Scientist: The target is a response regulator receiver protein from Alphaproteobacteria: MNAPRVLIVEDEAVIAMALEMFLEELGAQVVATAGNVQEALQKATSEDFDIAFLDINLNGQKAHVLPGVLERRHKPFAFVTGYGEQGVLEAHADAPVVAKPFSRDAISTALEKLKSRLPGGPIG

The starting binder is a nanobody, numbered sequentially along its chain: QVQLVESGGGLAQAGGSLRLSCAASGRLSSNYIMAWFRQPPGKEREFVAAGHWSRDRTYYADSVKGRFTISRDNAKNTVYLQMNSLKPEDTAVYYCAAAELKSGLLYRFITYWGQGTQVTVSS

In silico complex, binder last:
């Protein structure tokens, strides 16, 4: 299987829709989205996916626990970040960071890094 | 440039239906996400529904799933919001919005806003 399954965590539906479109153009399959902290925790804990793209600032709430949940499940993830998230980014320095506003190229770069961290990741 | 003009608002009773229209002046292409937002009295504006102009992709707020449907008519350059099973909590000014996806870049959340149309749902 060379189509990674993706969880998107993003409270702005238009941004989530744009992320999904870029990821699908890049060969990924978005299998779940979450727009609030409760939904994000539920899906990060129980959904069947390979990688995640996270905005941890959800409706003004900081979902600081999400990176830890994903690490314990061995699910590579990237931050899609805006203003004011410096401390969480430092605590998870190995995770790729995509700044908002983002481009398809920035998403592509992050996606390739995450794919390389998957078991049996793509060759080249 | 794109201008968005909403219509179809008004008074409805709980359990009733309304259909909002959003007519666009100017060119809408495969590079747009169209959305509906609403602002309830005394509250911040909140997301309702979004759809891609040319692809079958839709998103809905949990509070409206199963009751509201976003659709489009490309020939009329118009986006619709069909609102069924209306509740008093749906009372709000409804805004049409558009986000332009430029090639390779999500430029911003919302590029264009309409002026809004009032929907009032009585018990």

Where do they meet?

Colleague: Every structure and binding effect we discuss is computed, not measured. The site is mostly helical, with a hydrophobic patch of target A13, V14, I15, M17, A18 and M21 beside acidic E20, E24 and E25. Binder I33 and L101 rest on the patch, R55 and R57 form salt bridges, and L106 reaches F102 in a target loop.

Scientist: Explain what I33->Y, Y59->H, L106->F and Y107->Q do to binding.

Colleague: They are predicted to impair it severely, leaving no reliable pose. Originally, I33 in CDR1 covers target V14, M17, A18 and M21, and Y59 in CDR2 hydrogen-bonds to target E20. In CDR3, L106 pairs backbones with target F102 and Y107 grazes target P101. No single mutation can be blamed.

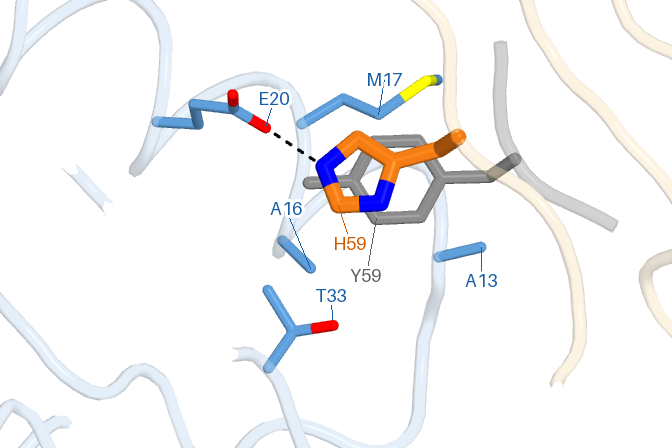
Y59->H near target A13, A16, M17 and E20, with the old side chain gray, the new one orange and target residues blue. In every panel, a dashed line is a polar contact in that particular model; some don't hold up in repeat predictions, and the text doesn't count them.

Scientist: G104->W: keep or toss, binding-wise?

Colleague: Either, as predicted binding is about the same. This CDR3 glycine skims target S103 and R104, and tryptophan only skims target P101 and F102, so its ring apparently finds little to cover. The starting design remains the current lead.

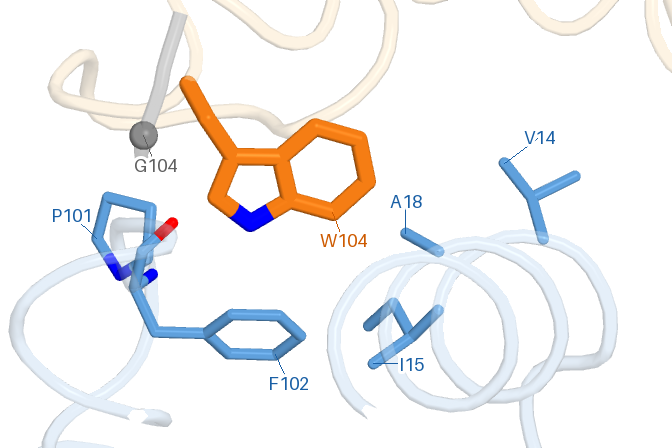
G104->W near target P101 and F102, with the old binder overlaid on the new pose.

Scientist: Identify the impact of G104->P on binding strength.

Colleague: Computed strength is essentially unaffected. Proline makes no lasting target contact, though framework F37 and F47 gain packing against target V14. The position seems tolerant, and glycine stays.

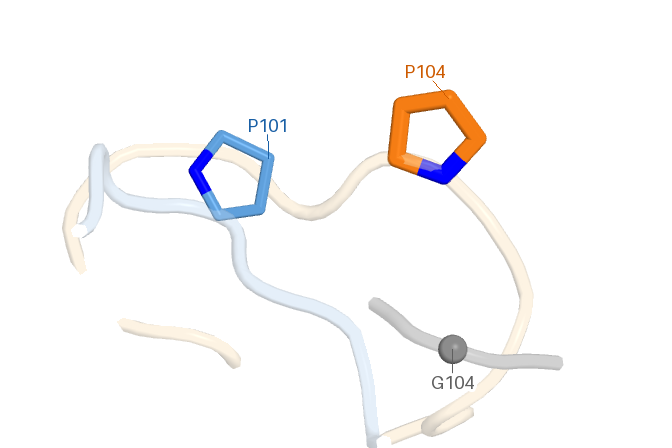
G104->P near target P101, with the old binder overlaid on the new pose.

Scientist: What happens to binding in the I33->W, L101->I mutant?

Colleague: It is predicted to go down. Residue 33 trades target V14 and A18 for E20, while residue 101 in CDR3 trades target A18 for E25. The binder shifts, pulling its H52 off target M21 and its F109 off target I15. Tryptophan may be too bulky here, but its effect isn't isolated.

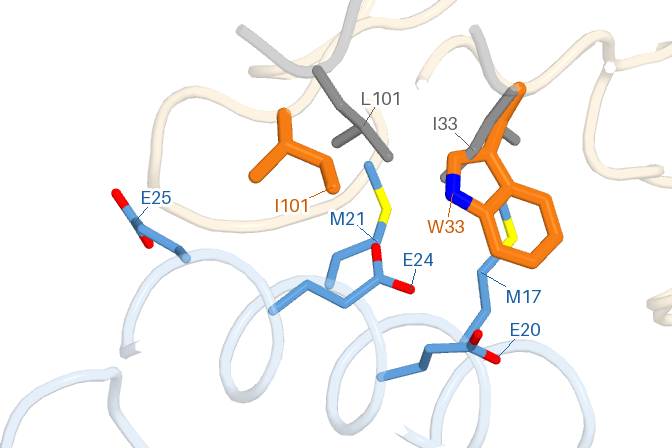
I33->W and L101->I near target M17, E20, M21 and E25, with the old binder overlaid on the new pose.

Scientist: How would A50->L with L106->P change engagement with the target?

Colleague: Modelled engagement is about unchanged, so neither is adopted here. In CDR2, leucine reaches target A13, V14 and M17, where alanine made little contact. Proline gives up packing on target A18 and F102 and the backbone bond to F102. Gain and loss may cancel.

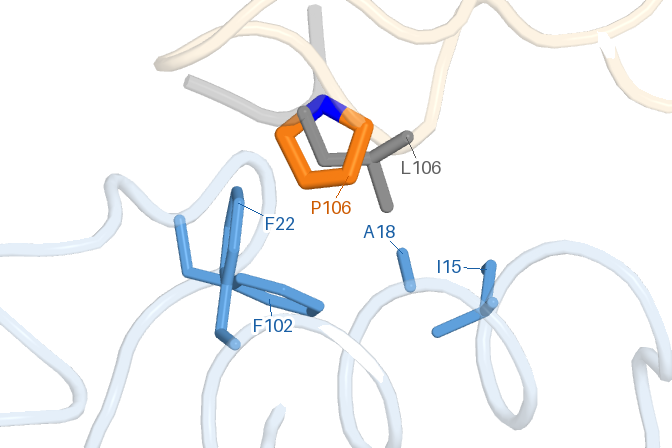
L106->P near target I15, A18, F22 and F102.

Scientist: Explain what L105->Q and L106->I do to binding.

Colleague: They impair predicted binding. Residue 105 stays at the fringe. Isoleucine keeps the packing against target A18 and F102 but loses the backbone bond, and binder R55 loses its salt bridge to target E24. Those lost polar contacts may contribute.

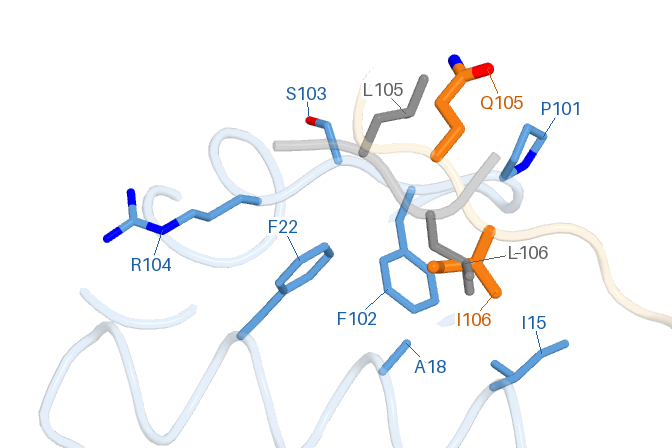
L106->I and L105->Q near target A18, F22, P101 and F102.

Scientist: I33->Q alone: keep or toss?

Colleague: Toss; predicted binding worsens greatly, and the binder has no dependable placement. Isoleucine lies against target V14, M17, A18 and M21, whose nonpolar side chains probably offer a buried amide little in return for the water it sheds.

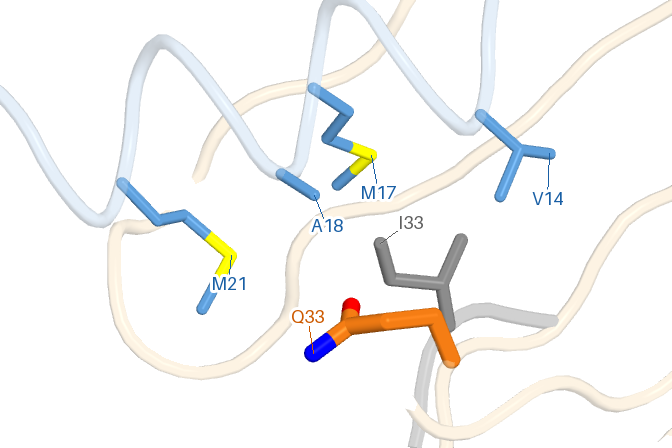
I33->Q overlaid on the earlier pose, near target V14, M17, A18 and M21.

Scientist: Identify the impact of L28->I, N31->R, H52->Y and L106->P.

Colleague: Predicted binding strength increases, making this the current lead. In CDR1, residue 28 stays off the target, but R31 forms a salt bridge with target E25 where asparagine had no stable contact. In CDR2, histidine packed against target M21 alone; tyrosine also covers M17 and E20, hydrogen-bonding to E20 and the M17 backbone. P106 moves to target P101, while binder Y107 takes over the backbone bond to target F102. R31 and Y52 are plausible contributors, though none of the four is isolated.

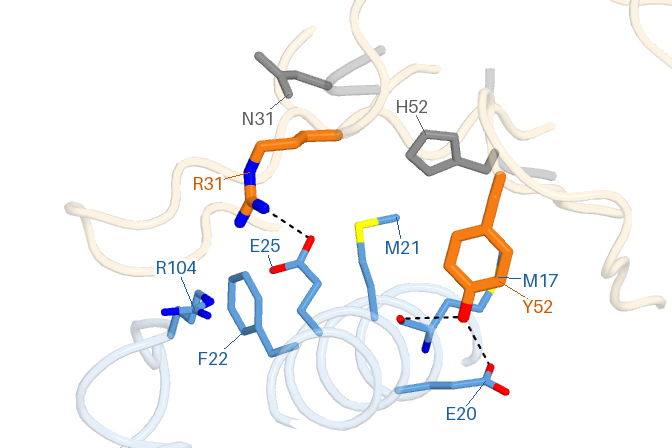
H52->Y and N31->R near target M17, E20, M21 and E25.

Scientist: What happens with I33->L, A50->V, Y59->I and L101->F?

Colleague: Binding is expected to go down. L33, V50 and I59 all touch more of the hydrophobic patch, but residue 101 loses target F22, and binder Y52 loses its hydrogen bond to target E20. Extra hydrophobic contact apparently doesn't guarantee a better fit.

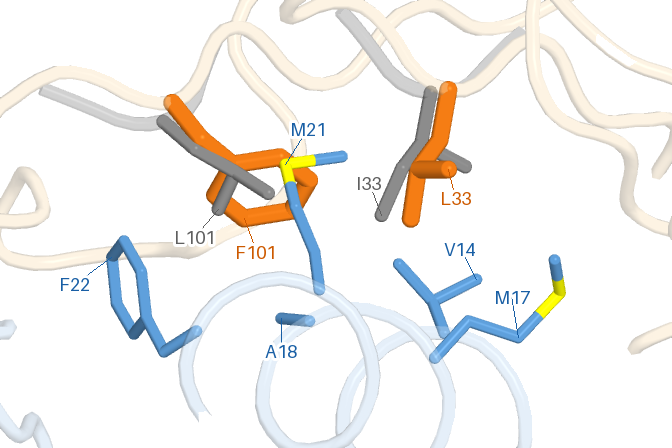
I33->L and L101->F near target V14, M17, A18, M21 and F22.

Scientist: How would R55->L with P106->I change engagement?

Colleague: They sharply weaken modelled engagement, and no trustworthy pose emerges. In the current lead, R55 in CDR2 pairs with target E24 and P106 leans on target P101. Leucine cannot form that salt bridge, which may matter, although either mutation could be responsible.

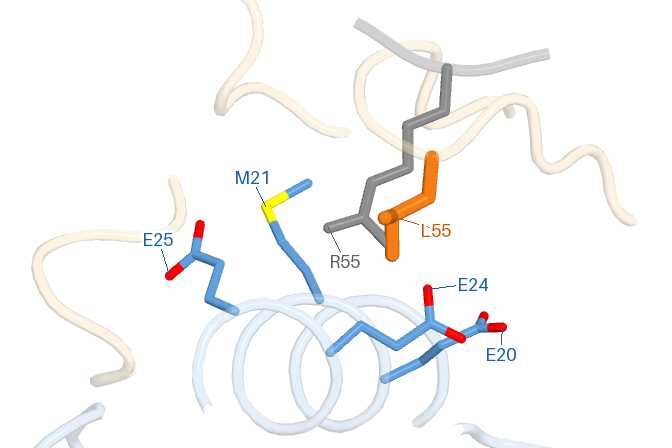
R55->L overlaid on the earlier pose, near target E20, M21, E24 and E25.

Scientist: Explain what K102->D does to binding.

Colleague: It enhances predicted binding and joins the current lead. This reverses a charge in CDR3, but neither side chain holds a contact with the target, so the contacts don't explain the gain.

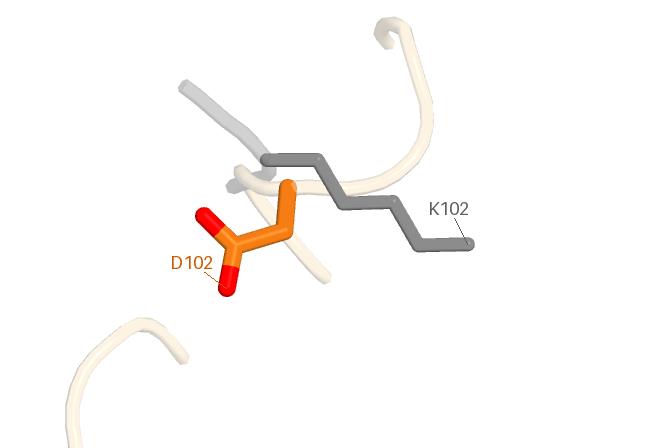
K102->D, with no target residue close enough to draw.

Scientist: E100->D with R108->S: keep or toss?

Colleague: Keep; computed binding improves, and both enter the current lead. Neither CDR3 position touches the target consistently, before or after, but binder F109 gains packing against target P101. The shorter side chains might let the loop settle differently.

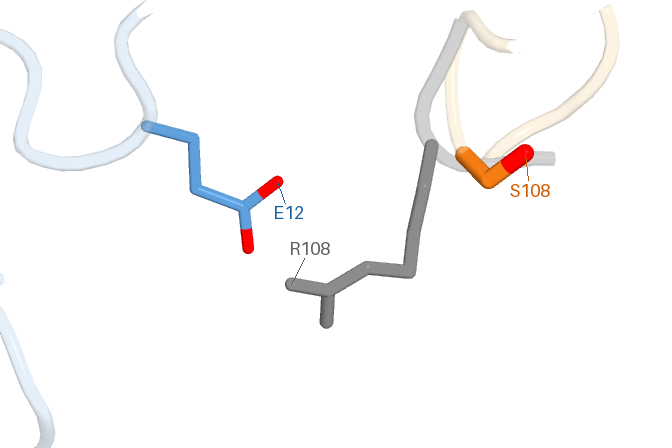
R108->S near target E12.

Scientist: Identify the impact of I110->L.

Colleague: Predicted binding strength decreases. Both isomers meet target V14 from CDR3, but with leucine, neighbouring F109 loses target I15 and P101. Isoleucine's branching close to the backbone may help position that ring.

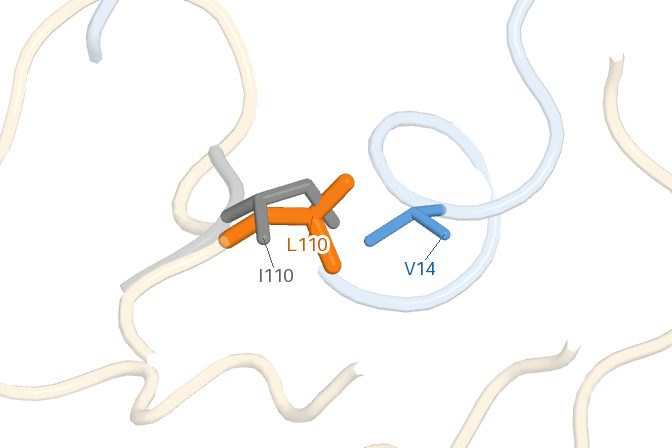
I110->L near target V14.

Scientist: What happens in the S30->R, Y107->N mutant?

Colleague: Binding is expected to stay put, so the current lead stands. Old and new side chains alike only brush the target, residue 30 at target M21 and residue 107 at target K100 and P101. There seems little to gain or lose.

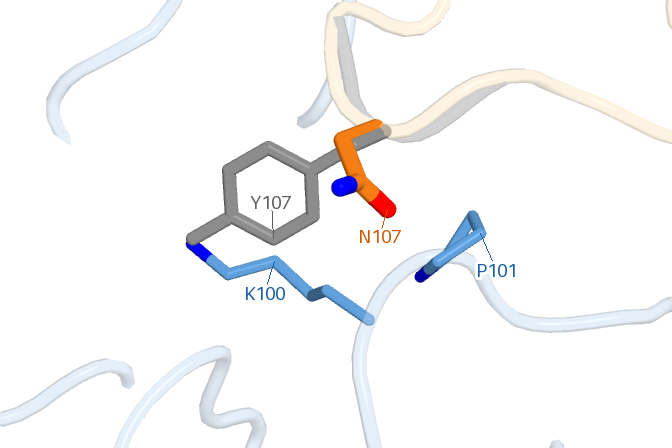
Y107->N near target K100 and P101.

Scientist: How would L101->F alone change engagement?

Colleague: It weakens predicted engagement. Phenylalanine meets target A18, M21 and F22 just as leucine does, but binder F109 loses target A18. The larger, rigid ring may fit this shared surface less well.

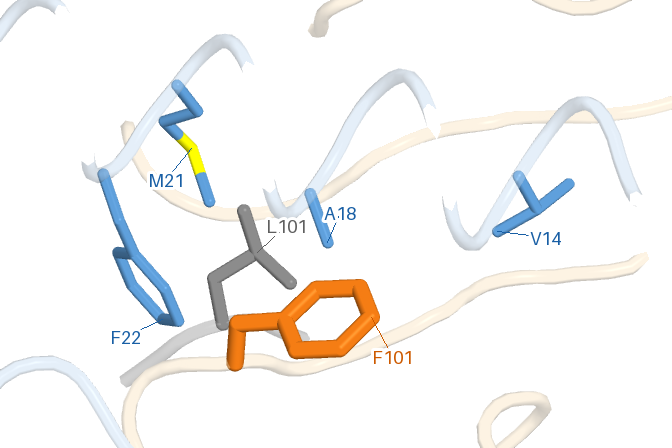
L101->F near target V14, A18, M21 and F22.

Scientist: Explain what R31->N, G51->R, Y52->P and L101->Y do to binding.

Colleague: They are predicted to impair it greatly. N31 loses the salt bridge to target E25. P52 retains packing on target M17 and M21 but has no hydroxyl, and tyrosine's hydrogen bonds disappear. Residue 51 hardly reaches target M17 either way. Y101 adds a hydrogen bond to target E25, apparently too little to compensate.

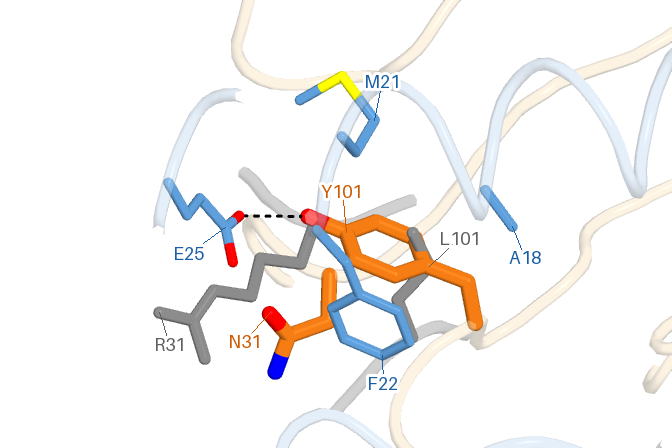
L101->Y and R31->N near target A18, M21, F22 and E25.

Scientist: I33->K with L105->W: keep or toss?

Colleague: Toss; modelled binding is far worse, with no credible pose. L105 only grazes target P101 and F102, whereas I33 sits on target V14, M17 and A18. Burying a charge there is the likelier problem, given the glutamine result, though tryptophan may contribute.

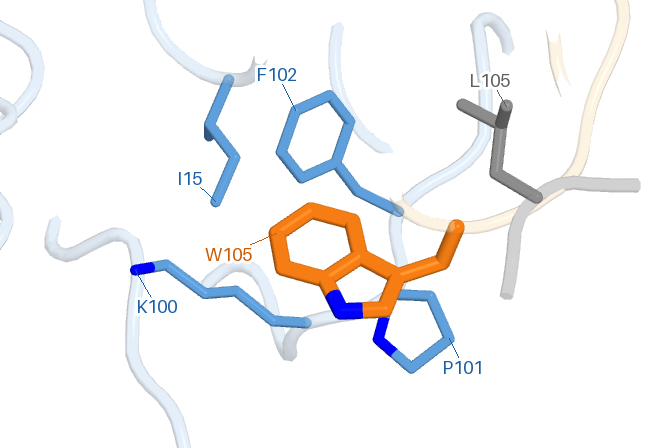
L105->W near target I15, K100, P101 and F102.

Scientist: Identify the impact of L101->F with L105->I.

Colleague: Computed binding strength decreases. F101 keeps leucine's partners, and residue 105 loses its faint contact with the target loop. Binder F109 again loses target A18, while binder F37 and Y52 lose target V14 and M21, respectively. L101->F could account for the decline, since it is unfavorable alone.

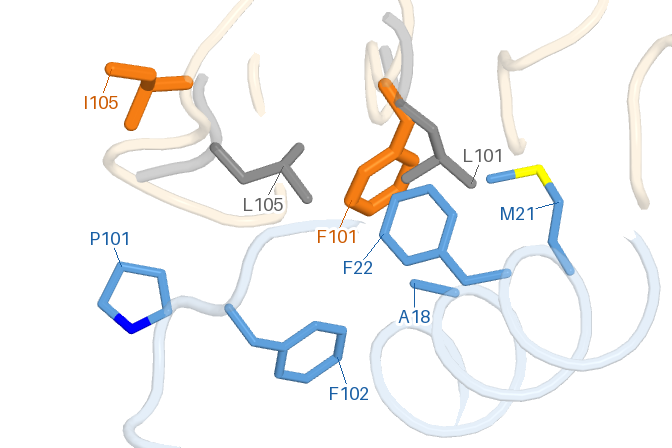
L101->F and L105->I near target A18, M21, F22, P101 and F102.

Scientist: Which design is best overall?

Colleague: The one carrying L28->I, N31->R, H52->Y, E100->D, K102->D, L106->P and R108->S. It has a confidently modelled interface and is predicted to bind far better than the start: QVQLVESGGGLAQAGGSLRLSCAASGRISSRYIMAWFRQPPGKEREFVAAGYWSRDRTYYADSVKGRFTISRDNAKNTVYLQMNSLKPEDTAVYYCAAADLDSGLPYSFITYWGQGTQVTVSS

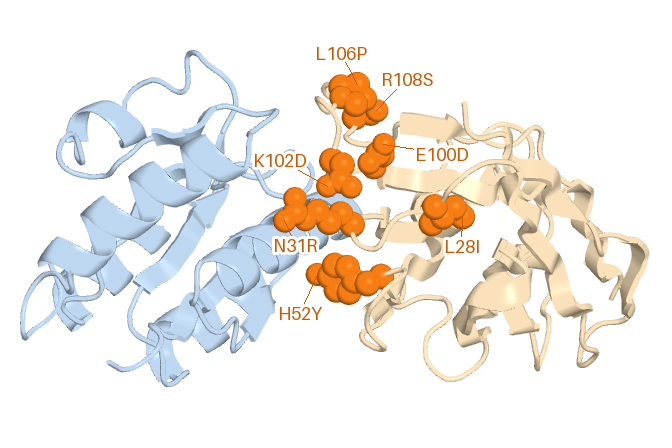
The final complex, with the target pale blue, the binder pale orange and side chains that differ from the start as orange spheres.

Scientist: What does this target want from a binder?

Colleague: The predictions favor closely fitting hydrophobic side chains at the centre: binder I33 on target V14, M17 and A18, binder L101 on target A18, M21 and F22, and binder I110 on target V14. Binder F109 spans the target's helix and loop, while framework F37 and F47 cover target V14 and A13.

Along the acidic edge, they favor arginines at binder 31, 55 and 57, pairing with target E25, E24 and E20, and tyrosines at binder 52 and 59, hydrogen-bonding to target E20. That advice rests on contacts and combined mutations. Binder D102, and D100 with S108, are also favored despite lacking stable target contacts.

The predictions argue against polar or bulky residues at binder 33, aromatic rings at 101, leucine at 110, and removing the side chains that pair with the target's glutamates.